# Mutating a nanobody against PqqD

The target is coenzyme PQQ synthesis protein D (PqqD) from Nocardia.

Target sequence: MSALTENLTAVVALRPHAVARVTNAGLTMLFDRAKGVMYELNESASTVVGLLAQEPRSLQDIIDALYSEFDGPQEEIAADIQAFIDEFATAGLLTVDAP

Starting nanobody, numbered sequentially along the chain: EVQLVESGGGLVQAGGSLRLSCAASGFTISSYNMYWYRQAPGKQRVVVASILRRIGIRYSNSVKGRFTISRDNAKNTVYLQMNSLKPEDTAVYYCARGEYYSDDSELHWGQGTQVTVSS

Every structure and outcome here comes from computation, and none has been measured in the lab.

## Trial 1: Tyr100Arg

Tyr100, in the nanobody's CDR3 loop, only grazes target Ala79, Asp80 and Ala83. What does a positively charged arginine do in its place?

Prediction: Computed binding goes up, and this design becomes the current lead. Arg100 makes no lasting contact in this model, so contacts don't explain the gain, though its charge may suit the acidic surface nearby.

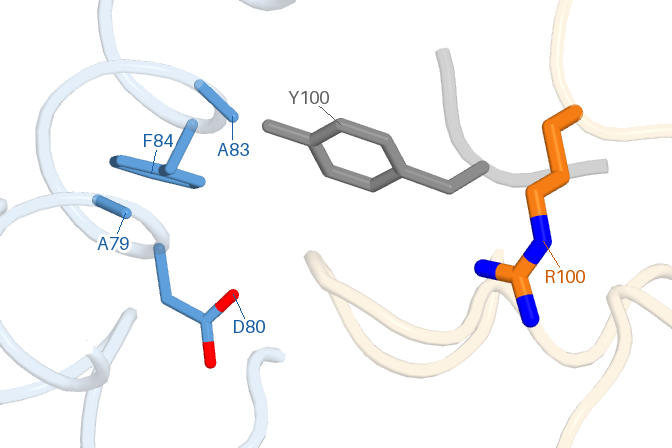
Tyr100Arg, with the old side chain gray, the new one orange, and target Ala79, Asp80, Ala83 and Phe84 blue. The close-ups each come from a single predicted structure, whose polar contacts are dashed; the text counts only contacts that most of the models share.

## Trial 2: Arg54Val

In CDR2, Arg54 rests against target Ala83 and Glu87, forming a salt bridge with the latter. How does a small, nonpolar valine compare?

Prediction: Predicted affinity is much lower, and the current lead stays. The variant cannot be placed reliably on PqqD. Losing both charge and reach is a possible cause.

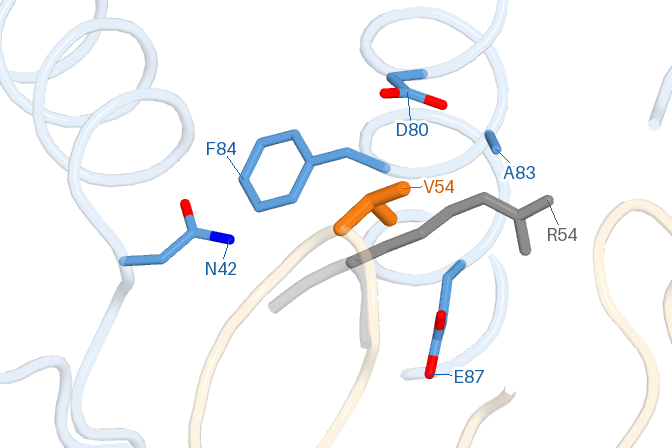
Arg54Val beside target Asn42, Asp80, Ala83, Phe84 and Glu87.

## Trial 3: Arg54Ile and Arg58Val

Binder Arg54 pairs with target Glu87, while Arg58, also in CDR2, lies against target strand residues Val37 and Tyr39. What if both become hydrophobic?

Prediction: Predicted binding is essentially unchanged, so neither mutation is kept. Ile54 meets target Asp80, Ala83 and Phe84, and Val58 retains Tyr39. Binder Arg53 gains a backbone hydrogen bond to target Asn42, while binder Tyr101 hydrogen-bonds to Asp80 and touches Ala83. These additions may offset the lost salt bridge.

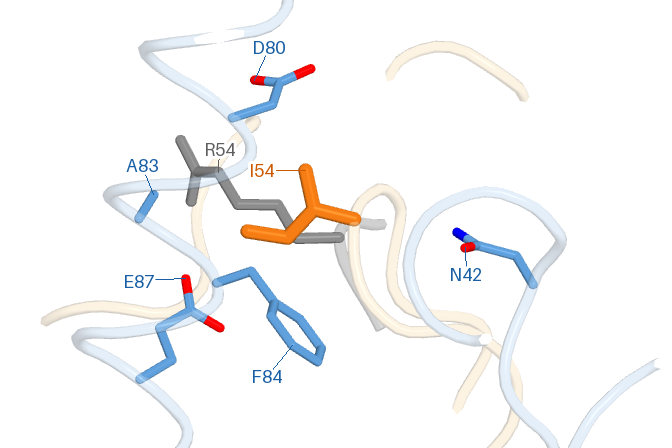
Arg54Ile with target Asn42, Asp80, Ala83, Phe84 and Glu87.

## Trial 4: Gly56Leu

Gly56 in CDR2 brushes target Glu40, Leu41 and Asn42. What happens when it acquires a leucine side chain?

Prediction: The mutation is strongly disfavored by the calculation and is dropped. No convincing complex emerges. The flanking binder residues hydrogen-bond to the target's backbone, so this close approach may depend on glycine's small size or flexibility.

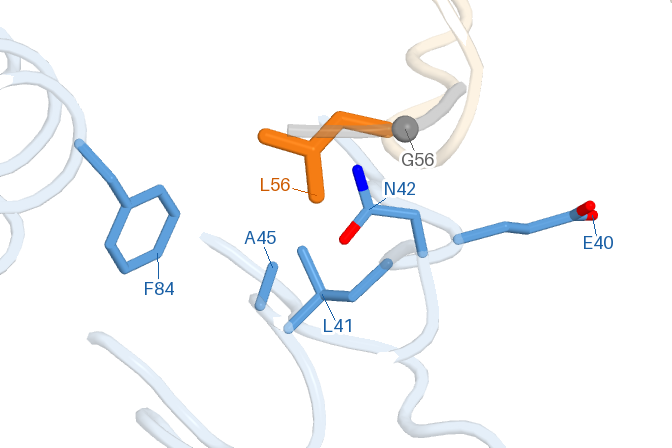
Gly56Leu laid onto the current lead's pose, near target Glu40, Leu41, Asn42, Ala45 and Phe84.

## Trial 5: Ile57Leu and Tyr101Leu

Ile57 in CDR2 shares a backbone hydrogen bond with target Glu40, while Tyr101 in CDR3 has no consistent partner in the current lead. How does leucine fare at both positions?

Prediction: Predicted binding is improved, and both mutations join the current lead. Leu57 keeps the hydrogen bond and also leans against Glu40, whereas Leu101 stays unengaged. The added packing may help, but the two mutations' effects cannot be separated.

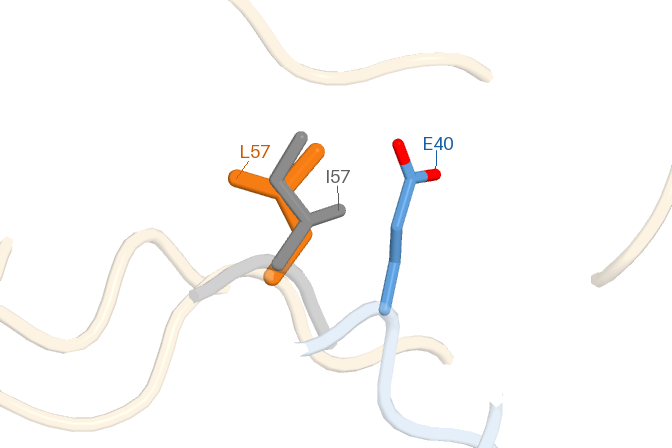
Ile57Leu next to target Glu40.

## Trial 6: Thr28Ser and Arg54Gly

Thr28 in CDR1 makes no regular contact. Binder Arg54 now forms salt bridges with target Asp80 and Glu87, touches Ala83 and makes a backbone hydrogen bond to Asn42. What follows from shrinking both binder residues?

Prediction: Computed binding goes down, and the pair is set aside. Gly54 only skims the target, although binder Ile55 picks up contact with Glu87. The missing salt bridges are the likelier cause, but Thr28Ser is not tested alone.

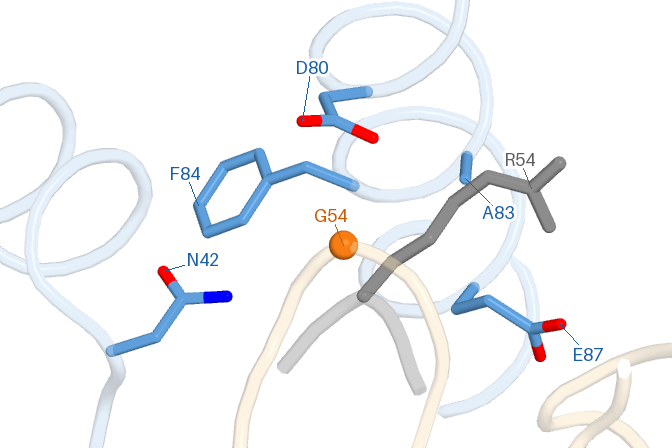
Arg54Gly among target Asn42, Asp80, Ala83, Phe84 and Glu87.

## Trial 7: Ile55Leu

Ile55 in CDR2 nestles against target Tyr39, Phe84 and Phe88, and its backbone pairs with that of Asn42. How does its isomer leucine compare?

Prediction: The swap is predicted to diminish binding sharply and is not kept. The model finds no dependable bound arrangement. Leucine branches one carbon farther from the backbone, which suggests that this aromatic patch selects for shape as well as hydrophobicity.

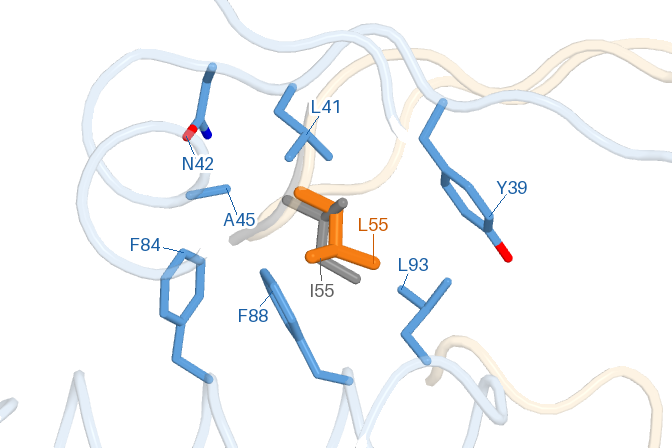
Ile55Leu with target residues including Tyr39, Asn42, Phe84 and Phe88.

## Trial 8: Arg54Ile and Ser105Glu

Binder Arg54 bridges target Asp80 and Glu87, and Ser105 in CDR3 has no settled contact. What do isoleucine and glutamate do here?

Prediction: Predicted affinity is lower, so the current lead stands. Ile54 touches target Ala83 and Phe84, Glu105 finds no partner, and binder Arg53 takes up a salt bridge with Asp80. That may only partly replace Arg54's bonds, and extra negative charge could also be unwelcome near an acidic site.

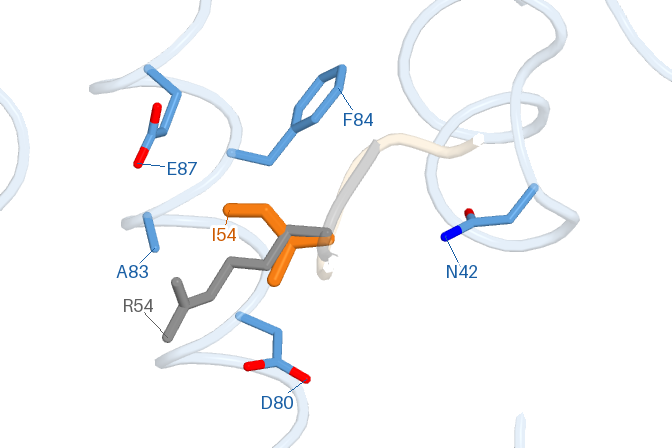
Arg54Ile alongside target Asn42, Asp80, Ala83, Phe84 and Glu87.

## Trial 9: Leu57Val

Binder Leu57 lies against target Glu40 and hydrogen-bonds to its backbone. What is the effect of the shorter valine?

Prediction: Computed binding goes down steeply, and leucine stays. Valine makes the same kinds of contact with Glu40, so the contacts leave this large loss unexplained.

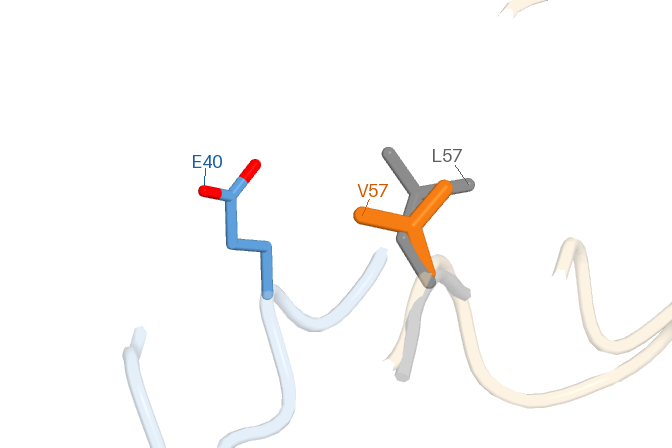
Leu57Val beside target Glu40.

## Trial 10: Arg54Ile and Arg58Leu

Binder Arg54 engages target Asp80 and Glu87, and binder Arg58 covers Val37 and Tyr39. What if isoleucine and leucine take their places?

Prediction: Predicted affinity is about level, and the current lead is retained. Ile54 keeps the bond to target Asn42 and touches Ala83, Phe84 and Glu87, while Leu58 still covers Val37 and Tyr39. Binder Arg100 gains a salt bridge with target Asp86 and contact with Glu87, and binder Leu101 reaches Tyr39. CDR3 may thus compensate for the missing Arg54 salt bridges.

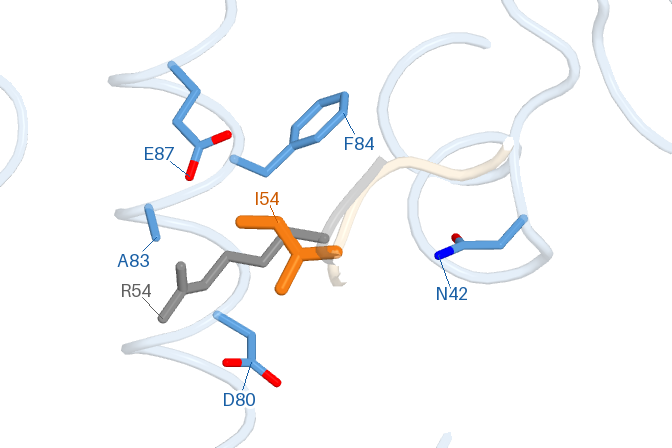
Arg54Ile near target Asn42, Asp80, Ala83, Phe84 and Glu87.

## Trial 11: Leu101Ile and Glu106Gly

Neither Leu101 nor Glu106, both in CDR3, holds a stable contact in the current lead. What comes of reshaping one and removing the other's side chain?

Prediction: The pair is favored by the calculation and enters the current lead. Ile101 sits against target helix residues Glu87 and Ala91, while Gly106 remains without a partner. New packing, less negative charge or a more flexible loop could each contribute.

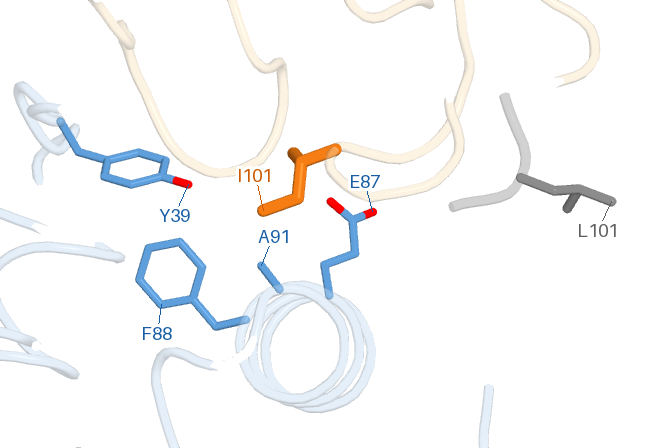
Leu101Ile, with the old binder laid onto the new pose, near target Tyr39, Glu87, Phe88 and Ala91.

## Trial 12: Arg53Gln

Arg53 in CDR2 makes only glancing contact with target Asn42. Does a neutral glutamine change anything?

Prediction: Predicted binding is about unchanged, and the mutation is not adopted. Gln53 is similarly peripheral, which may be why. Binder Leu52 loses contact with target Tyr39, and binder Asn61 loses a hydrogen bond to target Gly36, at little apparent cost.

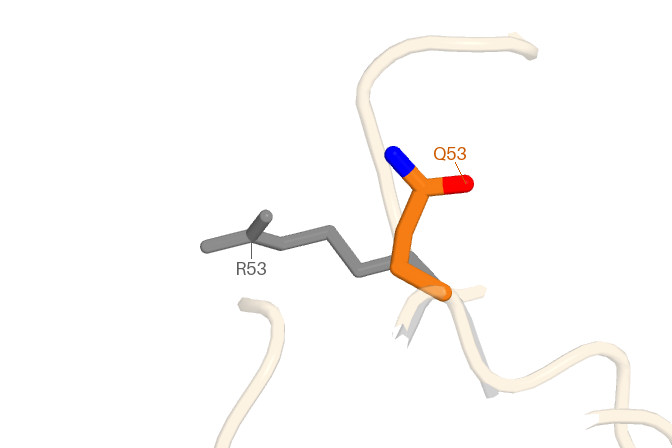
Arg53Gln, with no target residue close enough to be drawn.

## Trial 13: Arg54Gly and Arg100Tyr

In the current lead, binder Arg54 forms salt bridges with target Asp80 and Glu87, and binder Arg100 forms one with Asp86. What happens with glycine at 54 and the original tyrosine at 100?

Prediction: Predicted binding is greatly reduced, so both arginines stay. Gly54 keeps only the backbone hydrogen bond to target Asn42, and Tyr100 has no firm contact. Losing charge pairing from both loops probably explains the drop.

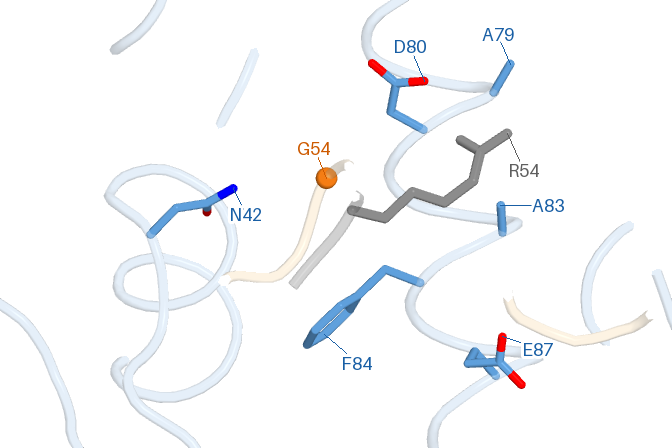
Arg54Gly with target Asn42, Ala79, Asp80, Ala83, Phe84 and Glu87.

## Trial 14: Gly56Asn and Leu57Gln

Binder Gly56 lightly touches target Glu40 and Asn42, and binder Leu57 pairs with the Glu40 backbone. How do two polar amides fare here?

Prediction: Predicted affinity is far lower, and both are discarded. The variant's position on the target is uncertain. As with Gly56Leu, a side chain at 56 may disturb backbone pairing, though Gln57 could share the blame.

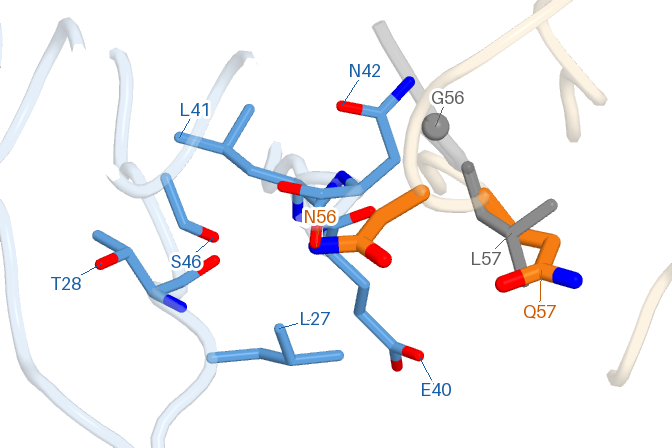
Gly56Asn and Leu57Gln laid onto the current lead's pose, with target residues including Glu40, Leu41 and Asn42.

## Trial 15: Ile55Thr and Ser102Phe

Binder Ile55 contacts target Tyr39, Phe84 and Phe88, and Ser102 in CDR3 touches target Thr90. What if the first turns polar and the second aromatic?

Prediction: The calculation heavily disfavors this pair, which is left behind. No trustworthy binding mode appears. Threonine may cover the aromatic patch poorly, or phenylalanine may crowd the target helix.

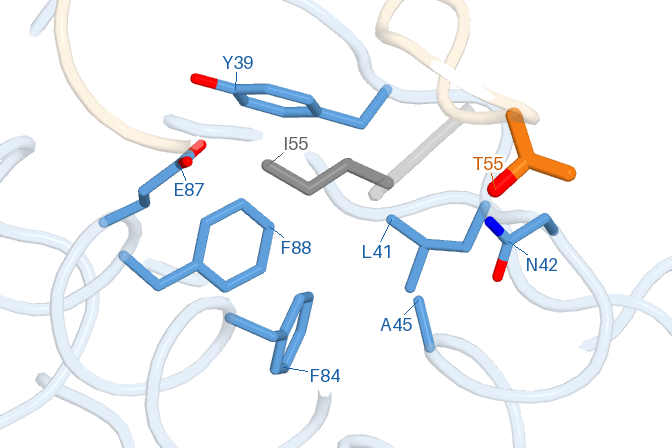
Ile55Thr laid onto the current lead's pose, with target residues including Tyr39, Phe84 and Phe88.

## Trial 16: Leu57His and Tyr59Ile

In CDR2, Leu57 and Tyr59 pair backbone to backbone with target Glu40 and Met38, respectively. What do histidine and isoleucine do along this strand?

Prediction: Computed binding goes down a long way, leaving the current lead in place. The complex is too uncertain to read contacts from. The new side chains may unsettle the strand pairing, with either or both responsible.

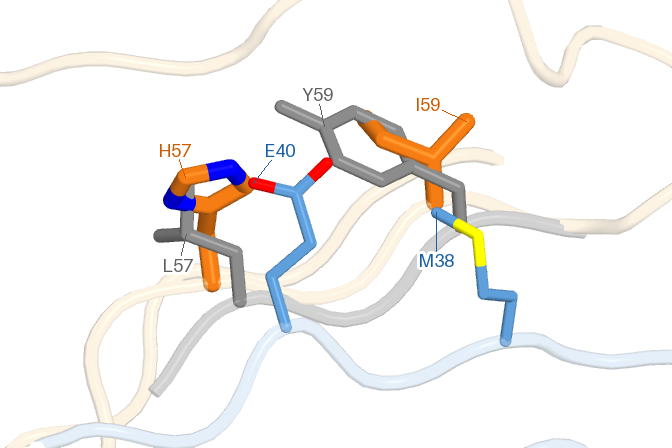
Leu57His and Tyr59Ile laid onto the current lead's pose, beside target Met38 and Glu40.

## Trial 17: Leu57His

Binder Leu57 hydrogen-bonds to the backbone of target Glu40. What does histidine do here when binder Tyr59 is left alone?

Prediction: This mutation is predicted to diminish binding and is not kept. His57 preserves the backbone bond and Tyr59 gains contact with Glu40, so the contacts offer no clear cause. The loss is milder than in trial 16, suggesting that Tyr59Ile adds harm there.

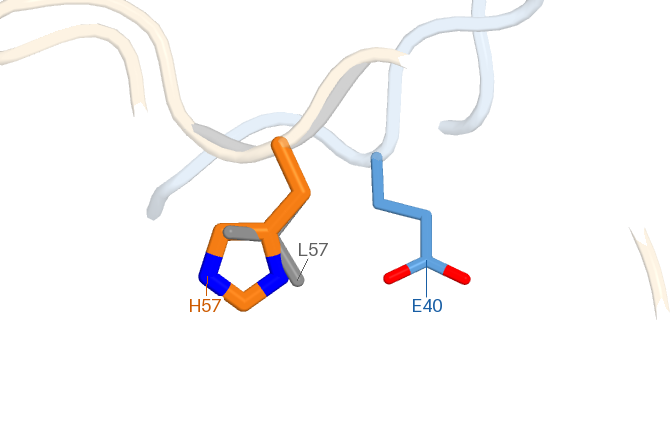
Leu57His next to target Glu40.

## The final design: Ile57Leu, Tyr100Arg, Tyr101Ile and Glu106Gly

The best design comes from trial 11. Its predicted binding is far better than that of the starting nanobody, and its interface is modelled with confidence.

Final sequence: EVQLVESGGGLVQAGGSLRLSCAASGFTISSYNMYWYRQAPGKQRVVVASILRRIGLRYSNSVKGRFTISRDNAKNTVYLQMNSLKPEDTAVYYCARGERISDDSGLHWGQGTQVTVSS

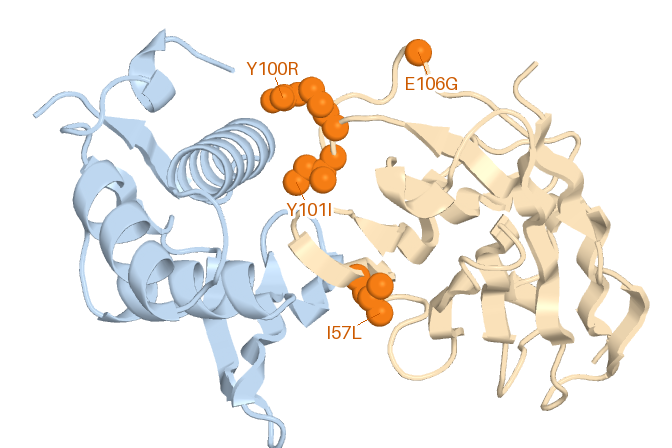
The final complex, with PqqD pale blue, the nanobody pale orange and side chains that differ from the start as orange spheres.

## What PqqD wants from a binder

The predictions favor a binder that pairs with the target's strand, using the backbones of Ile55, Leu57, Tyr59 and framework Asn61 to meet target Asn42, Glu40, Met38 and Gly36. Side chains still matter along this stretch. The preferred ones are isoleucine at 55, against target Tyr39, Phe84 and Phe88, glycine at 56 and leucine at 57, with tyrosine the safer choice at 59.

Along the target's acidic helix, the calculations favor binder Arg54 facing Asp80 and Glu87, and Arg100 facing Asp86. Binder Ile101 and Ser102 extend the interface to target Ala91 and Thr90, although Ile101's benefit is seen only together with Glu106Gly. Binder position 53 tolerates glutamine, and isoleucine at 54 breaks even when accompanied by valine or leucine at 58.

The predictions argue against glycine or valine at binder position 54, added bulk at 56, and valine or histidine at 57. They also warn against treating similar hydrophobic residues as interchangeable, since Ile55Leu and Leu57Val each cause a large loss in computed binding.